Reading substitutions in a minibinder against a DNA repair methyltransferase

The target, a bacterial methylated-DNA--protein-cysteine methyltransferase: MMKRYKLEMKEGNNALLKEIEKQANEYFSGKRRAFDLPLDQHGTSFEKNVWNALTTIPYGETRSYGEMAAQLGKPGAARAVGRANGMNYIAVIIPCHRVIDANGELHGYGGGLWRKKWLLEHEGAIPKPMFA

The starting minibinder: MEENIKLAFQILSLLKLFYKKYNKKIANEILKFFDLVEEGKNKEALKLMEKLEDKVEKFSKEQHKKGKKMFNFFYLIFTQVFAVFKPYLEQ

Here is the predicted structure of the unmutated complex.
């Protein structure tokens, strides 16, 4: 572990970074609605099920934590879905920002609620401010 | 646990390369973080991590105001990577 913290970028890692940056630029400029990147995230079976379900939420839409729990066949597991949603390492690519409370409140986001609101406004899932 | 830390180091190495292009001070502090962890200086690494997270957030917010929105994405990844390191360093 310690000897490898100074790893230099291998050719494949440099190409991956360029593709990530390209797709991120496209998403934030409004030219991309979905990511196509070879990223694999380790977690429990339940966490992976939640993350896979997140990818089914279309650009510009939202789901409640309860709706996600029901989709997974575990009604009543909304808090566990929320925890797994928060464990997502690759935010935006796996769209954890698209899960909100049933009453429409944004409730928690590792990068701050203003970023969650901005992402949803950017996607058209919630209205943008009038003077935008 | 060991796999999560290994992955977090790999992602942080990618972030270092990204920030080398856009904010060399952040990239240099990521390298300093690696040095502190290798030396077993966990409290110093934790203190640097918290300070560095604030700097990355501030940089991303400044770039957002200039219309460069993609820096939010890299800040979000940065926060999750450091969430993995924090309990490791607090032992």
């Amino acid at each position: 572990m310690m000897k490898r913290y100074k790893l230099e970028m291998k050719e494949g890692n440099n190409a991956l970074l360029k593709e990530i940056e390209k797709q991120a630029n496209e998403y934030f400029s409004g030219k991309r609605r979905a990511f196509d990147l070879p990223l694999d995230q380790h977690g429990t079976s339940f966490e992976k099920n939640v993350w896979n379900a997140l990818t089914t939420i279309p650009y510009g839409e939202t789901r409640s934590y309860g709706e996600m729990a029901a989709q997974l066949g575990k009604p009543g597991a909304a808090r566990a879905v929320g925890r797994a949603n928060g464990m997502n390492y690759i935010a935006v690519i796996i769209p954890c920002h698209r899960v909100i409370d049933a009453n429409g409140e944004l409730h928690g986001y590792g990068g701050g609620l203003w970023r969650k609101k901005w992402l949803l406004e950017h996607e058209g899932a919630i209205p943008k401010p009038m003077f935008a | 646990m060991e796999e999560n830390i290994k992955l977090a180091f790999q992602i942080l190495s990618l972030l270092k390369l990204f920030y080398k292009k856009y904010n060399k001070k952040i990239a240099n502090e990521i390298l300093k973080f690696f040095d502190l962890v290798e030396e077993g200086k966990n409290k110093e690494a934790l203190k640097l991590m918290e300070k560095l997270e604030d700097k990355v957030e501030k940089f991303s917010k400044e770039q957002h105001k200039k219309g460069k929105k993609m820096f939010n994405f890299f800040y979000l990844i940065f926060t999750q990577v450091f969430a993995v390191f924090k309990p490791y360093l607090e032992q």

The target's site combines helices bearing Y5, L17, E21, F28, R115 and W118 with loops bearing H42, Y89, V92 and G110. The binder meets it mainly through helices 1 and 4. All structures and effects here are computed by a predictive model, not measured. Each mutant is built on and compared with the incumbent, the best design so far, and every substitution is in the binder.

Problem: K6, in helix 1, has no steady contact with the target. Would K6R be a predicted gain or loss for binding?

Solution: Neither one. The arginine reaches target Y5, but this added contact seems to count for little. The starting design remains the incumbent.

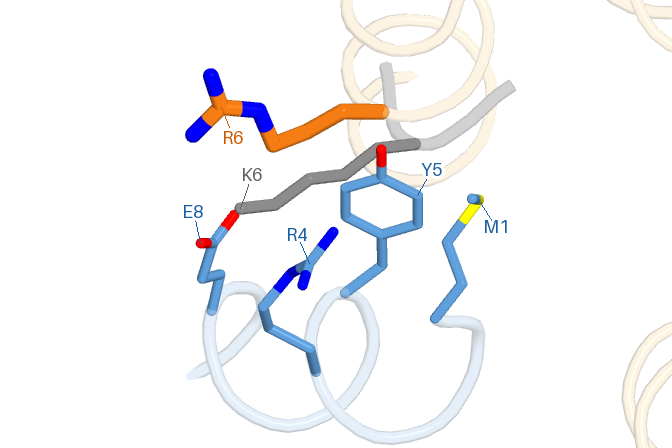
K6R near target R4, Y5 and E8, with the old side chain gray, the new one orange and target residues blue. Throughout, dashed lines are the polar contacts of just the one model drawn; the discussion ignores those that don't recur across predictions.

Problem: N72, in helix 4, rests against target R115 and hydrogen-bonds to it. Is N72D predicted to be harmful or helpful?

Solution: Neither, apparently. A salt bridge replaces the hydrogen bond, perhaps an even trade because charged groups cost more to strip of water. N72 stays.

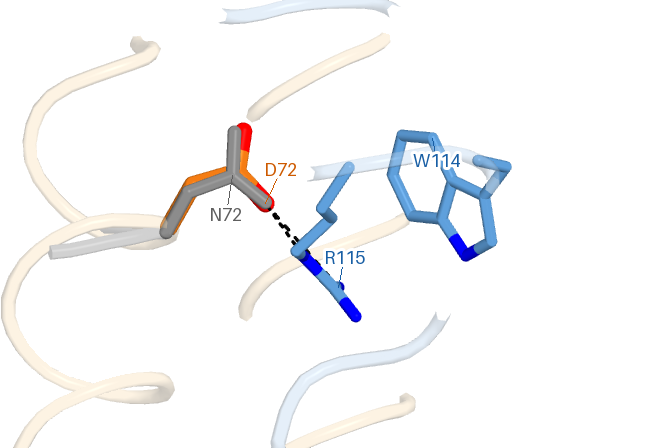
N72D with target W114 and R115.

Problem: Neither K6 nor Y88, in the binder's helix 4, touches the target consistently. Would K6R+Y88P be expected to raise or lower binding?

Solution: Neither; it would likely leave binding unchanged. R6 again meets target Y5, and P88 finds no lasting partner. Proline can disrupt a helix, but may be tolerated this near the chain's end. Neither is kept.

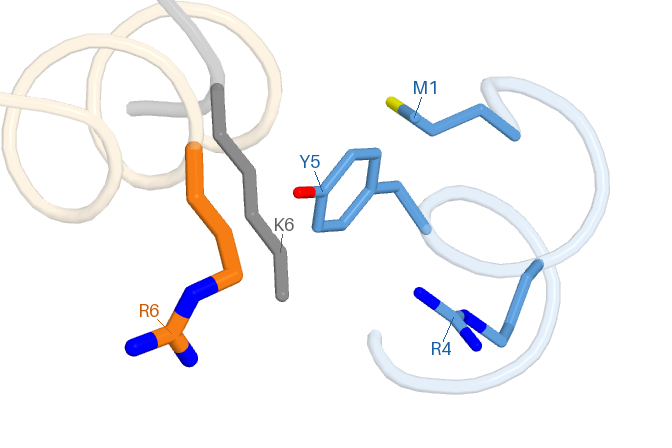
K6R with target M1, R4 and Y5.

Problem: S13, in helix 1, has no regular partner on the target. True or false: the S13I mutant and the incumbent are predicted to bind about equally.

Solution: True. Isoleucine adds nonpolar contact with target Y5 and M9, but that patch appears to offer little reward. S13 stays.

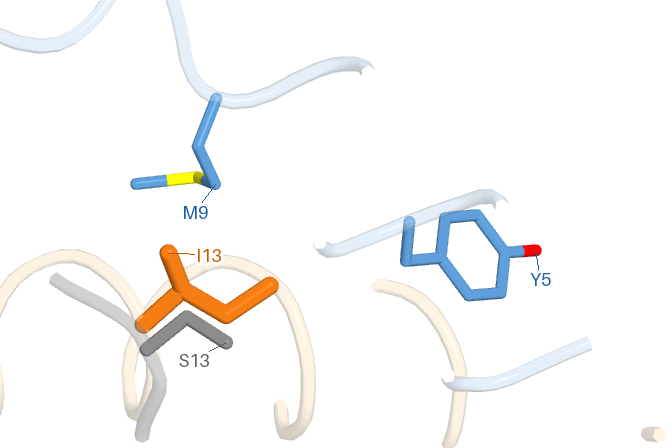
S13I with target Y5 and M9.

Problem: K69, in helix 4, lies against target F28 and W118. Would K69M be a gain or a loss for modelled binding?

Solution: Neither one. Methionine touches the same rings, probably much as lysine's hydrocarbon stem does. The incumbent stands.

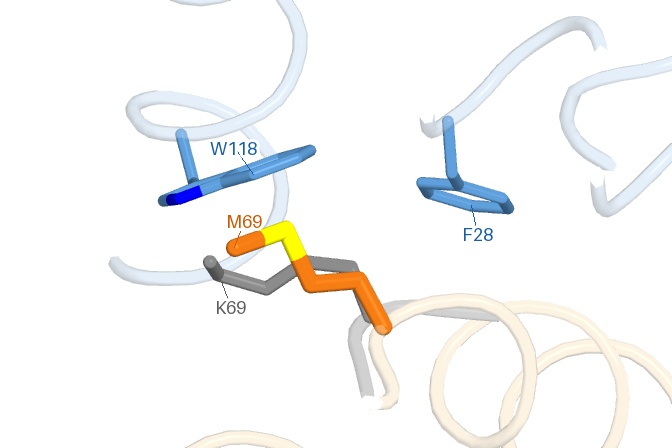
K69M with target F28 and W118.

Problem: E38, in helix 2, touches target M2. Is E38I harmful or helpful in the prediction?

Solution: Neither, apparently. Isoleucine keeps that contact, while binder V37 loses M2 and binder N4 gains a hydrogen bond to target Y89. These shifts may balance out, and E38 stays.

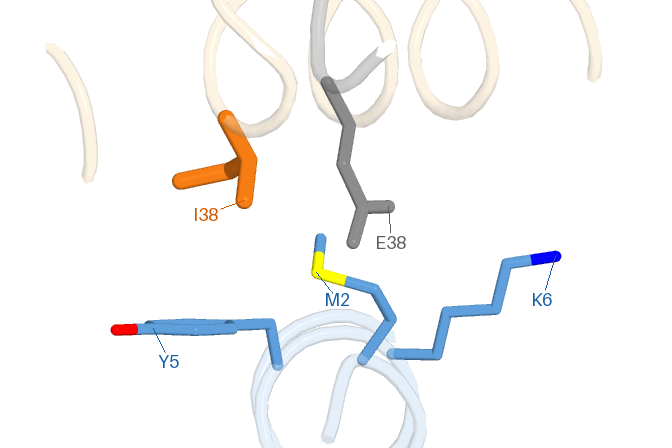
E38I with target M2, Y5 and K6.

Problem: Q80, in helix 4, leans on target Y89. Relative to the incumbent, would Q80T be expected to raise or lower binding?

Solution: Neither, most likely. Threonine still reaches Y89, so a shorter neutral side chain seems sufficient here. Q80 is retained.

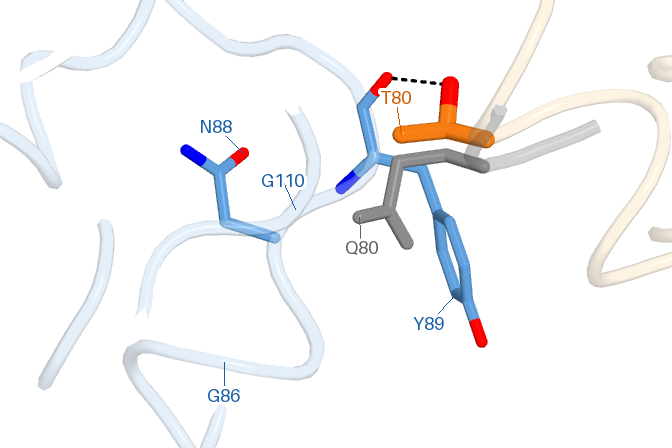
Q80T with target G86, N88, Y89 and G110.

Problem: In helix 4, K69 contacts target F28 and W118, and T79 only grazes target G110. True or false: K69P+T79V and the incumbent are predicted to bind about equally.

Solution: False; the mutant is predicted to bind better and becomes the incumbent. P69 keeps both aromatic partners, V79 settles against G110, and binder M70 now reaches target F28. Proline may steady the early part of the helix, and valine, with a methyl in place of threonine's hydroxyl, may suit close packing on glycine. Neither is tested alone, so the credit belongs to the pair.

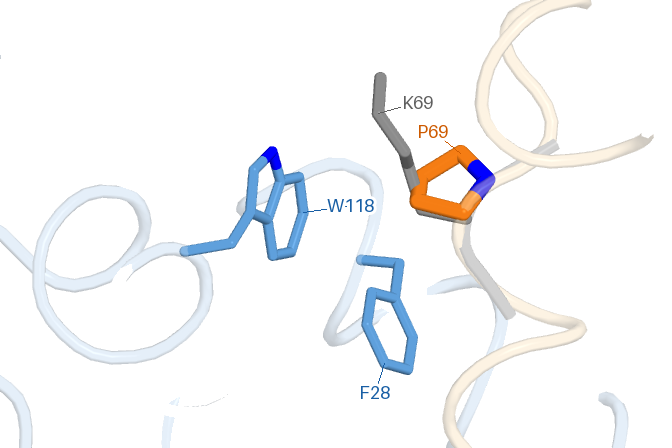
K69P with target F28 and W118.

Problem: In the new incumbent, E38 no longer holds a steady contact with the target. Would E38A be a predicted gain or loss?

Solution: Neither one. Alanine just brushes target M2. Since glutamate, isoleucine and alanine all serve, the position looks peripheral. E38 stays.

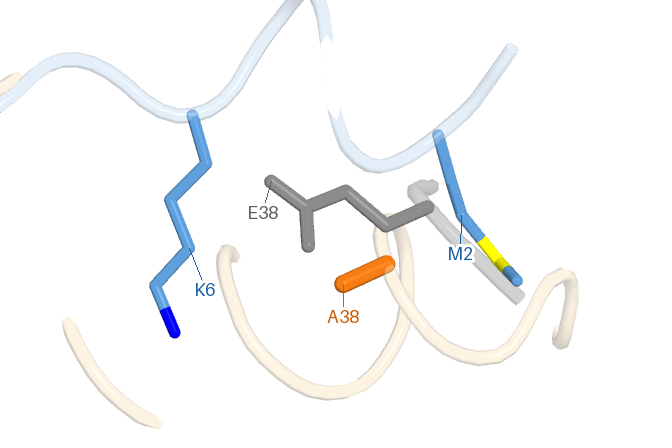
E38A with target M2 and K6.

Problem: M70, in helix 4, sits against target A24, N25 and F28. Is M70Q harmful or helpful to computed binding?

Solution: Neither, apparently. Glutamine keeps only F28, which suggests that the other contacts contribute little. M70 is retained.

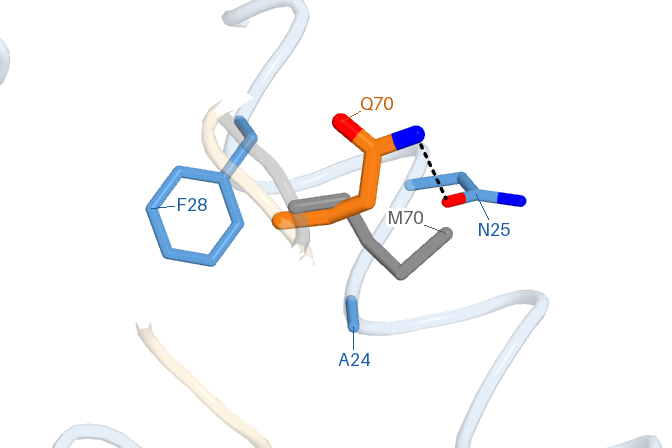
M70Q with target A24, N25 and F28.

Problem: K21, in helix 1, forms a salt bridge with target E21, and Q80 touches target N88 and Y89. Would K21R+Q80E be expected to raise or lower binding?

Solution: Lower it, most likely. R21 preserves the salt bridge, while E80 keeps Y89 but loses N88. Placing a negative charge against this loop may be costly, though the arginine could also be responsible. Both are discarded.

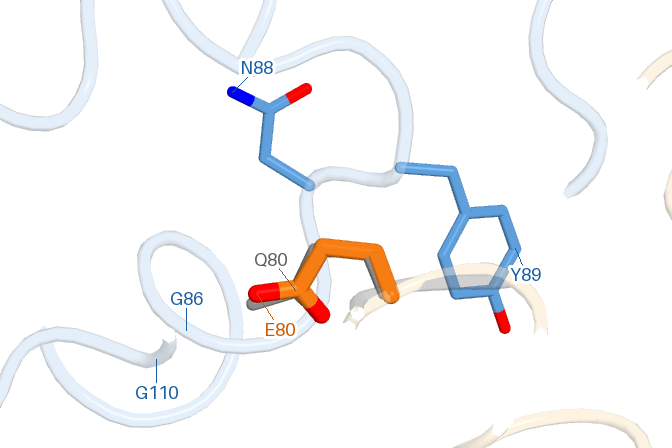
Q80E with target G86, N88, Y89 and G110.

Problem: L76, in helix 4, nestles against target Y109, G111 and R115. True or false: L76M and the incumbent are expected to bind about equally.

Solution: True. Methionine keeps those partners and extends to target L119. It presumably fills the space about as well as leucine, which stays.

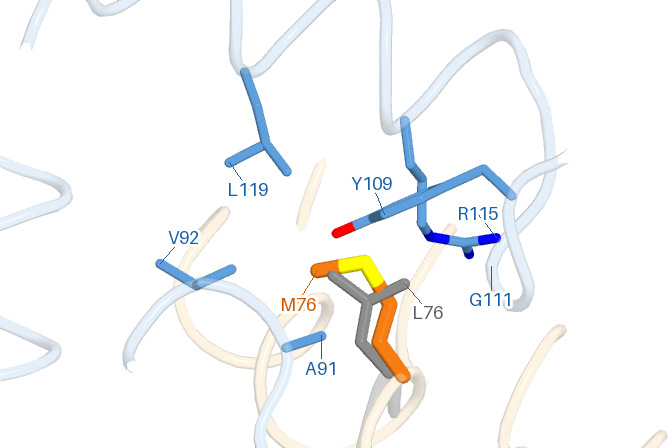
L76M with target Y109, G111, R115 and L119.

Problem: F73, in helix 4, sits among target I20, A24, F28, V92 and I93. Would F73L be a gain or a loss for predicted binding?

Solution: A gain, and the mutant becomes the incumbent. Leucine gives up I20 and A24, keeps the rest and reaches target F35. Binder I77 now meets target I90, and binder Q80 hydrogen-bonds to the backbone of target G86. Leucine's shape probably fits this hydrophobic pocket better than a rigid ring, letting the helix seat more snugly.

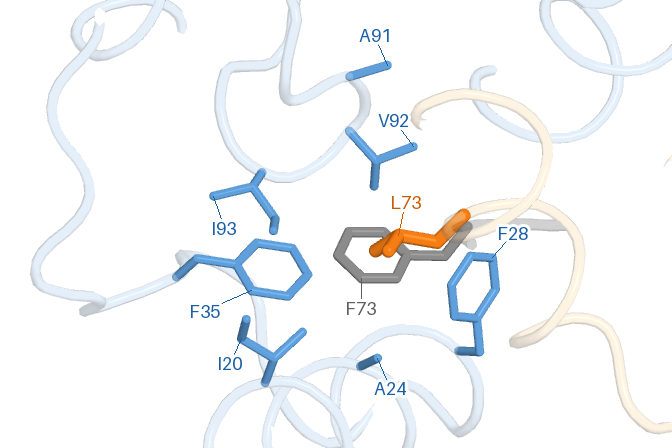
F73L with target A24, F28, F35, V92 and I93.

Problem: Y75, in helix 4, lies along target G111 and R115. Is Y75F predicted to be harmful or helpful?

Solution: Neither, apparently. Phenylalanine makes the same contacts, implying that the hydroxyl is dispensable. Y75 stays.

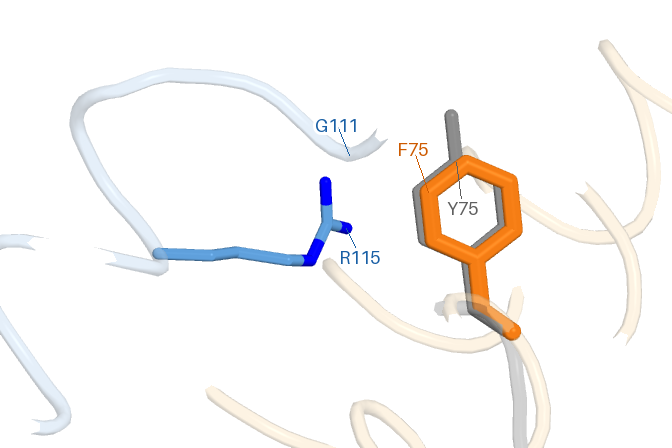
Y75F with target G111 and R115.

Problem: Y22, in helix 1, touches target E21 and hydrogen-bonds to it. Would Y22F be expected to raise or lower binding?

Solution: Neither; binding would likely hold steady. The hydrogen bond disappears and the ring only skims E21. Binder K21 may be partner enough for that glutamate. Y22 is retained.

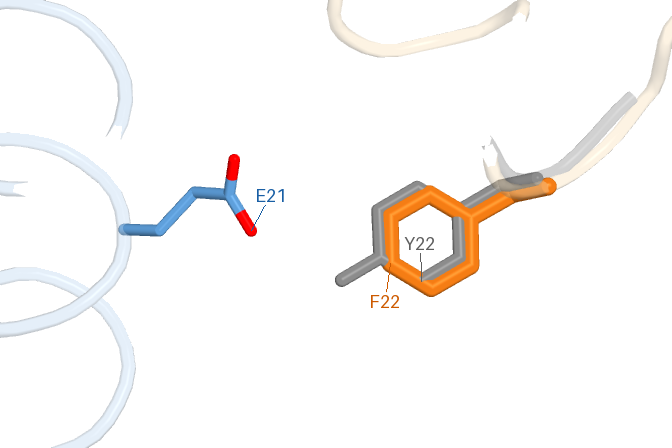
Y22F with target E21.

Problem: L76 occupies the space beside target Y109, G111 and R115. True or false: L76A and the incumbent are predicted to bind about equally.

Solution: False; the mutant is predicted to bind worse. Alanine makes only glancing contact with target A91 and Y109, probably leaving a gap that leucine or methionine would fill. L76 stays.

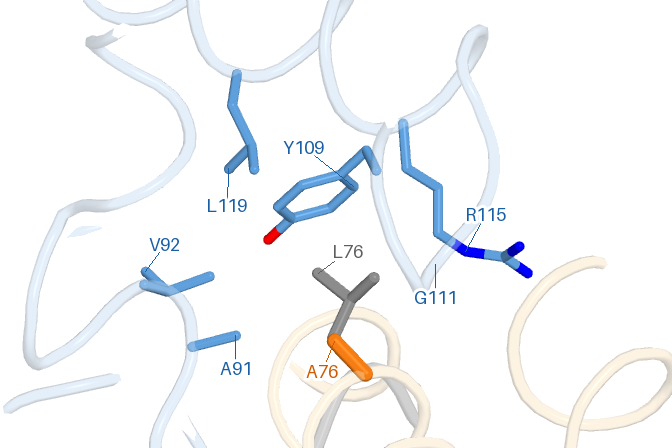
L76A with target A91, Y109, G111 and R115.

Problem: L73 contacts target F28, F35, V92 and I93. Would L73I be a gain or a loss for modelled binding?

Solution: A loss. Isoleucine keeps F28 and V92 and picks up target A24, but loses F35 and I93. It matches leucine in size yet branches nearer the backbone, which likely keeps it from reaching as far into the pocket. L73 stays.

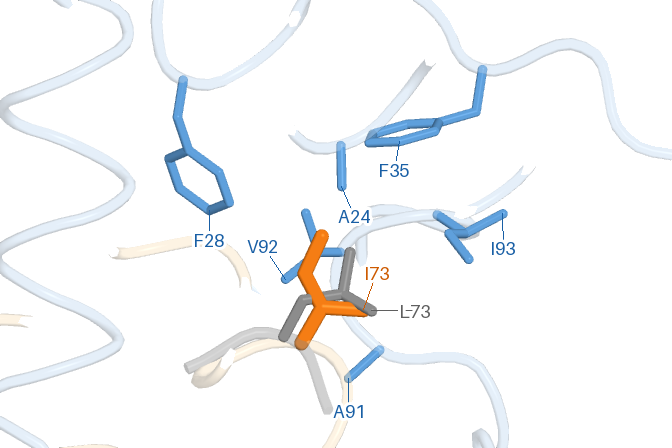
L73I with target A24, F28, F35, V92 and I93.

Problem: L14, in helix 1, touches target N13, and S60, in helix 3, hydrogen-bonds to target R115. Is L14I+S60A harmful or helpful in the prediction?

Solution: Neither, apparently. I14 adds target L16 and L17, while A60 loses the hydrogen bond and hardly reaches R115. The effects may cancel, or both may be small. Neither is kept.

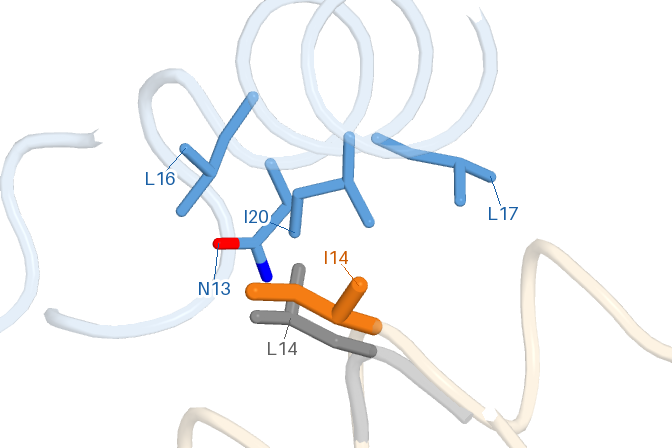
L14I with target N13, L16, L17 and I20.

Problem: L7, in helix 1, rests on target Q41 and Y89. Relative to the incumbent, would L7D be expected to raise or lower binding?

Solution: Raise it, most likely, and the substitution is kept. Aspartate retains both neighbors and hydrogen-bonds to target Y89 and to the side chain and backbone of target H42. Binder Q80 also gains a hydrogen bond to the backbone of target N88. These loops seem to offer donors that a carboxylate can use and leucine cannot.

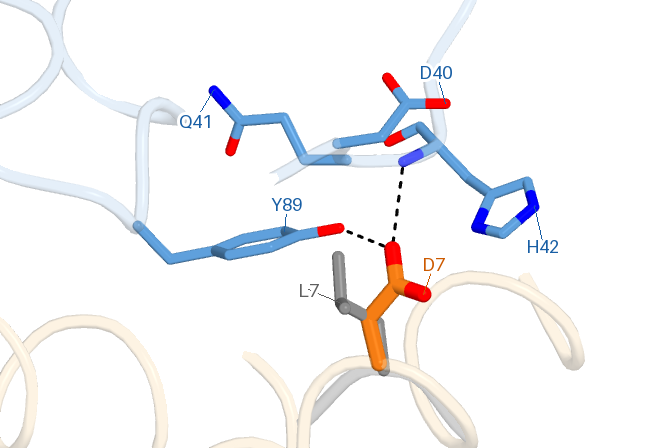
L7D with target D40, Q41, H42 and Y89.

The best design overall carries L7D+K69P+F73L+T79V: MEENIKDAFQILSLLKLFYKKYNKKIANEILKFFDLVEEGKNKEALKLMEKLEDKVEKFSKEQHKKGKPMFNLFYLIFVQVFAVFKPYLEQ

Its predicted binding is far better than the starting design's, and the interface is modelled with confidence.

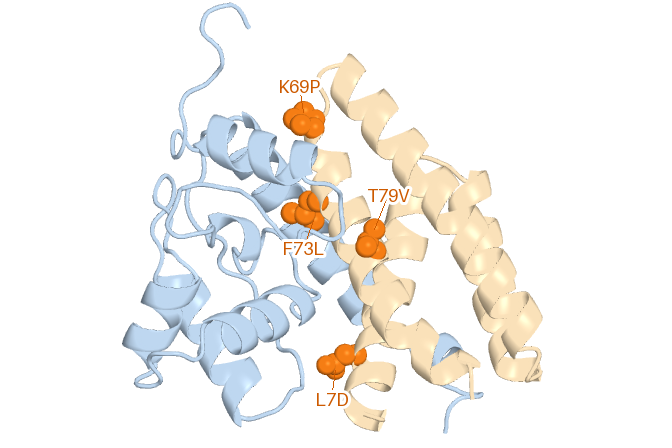
The final complex, with the target pale blue, the binder pale orange and side chains that differ from the start as orange spheres.

For this target, the predictions favor a well-fitted nonpolar face on binder helix 4. Position 73 does best with leucine, rather than phenylalanine or isoleucine, in the pocket of target F28, F35, V92 and I93. Position 76 needs the bulk of leucine or methionine beside target Y109, G111 and R115. Proline at 69, against target F28 and W118, and valine at 79, against target G110, are favored as a pair.

Among the polar contacts, the predictions favor aspartate at binder position 7, bonding to target H42 and Y89. Binder Q80 bonds to the neighboring loop's backbone, and binder E57, S60 and N72 surround target R115, although none of these is shown to be essential. Binder positions 6, 13, 22, 38, 70 and 75 tolerate the changes tried without a predicted gain. The changes to avoid are alanine at 76, isoleucine at 73 and the combination K21R+Q80E.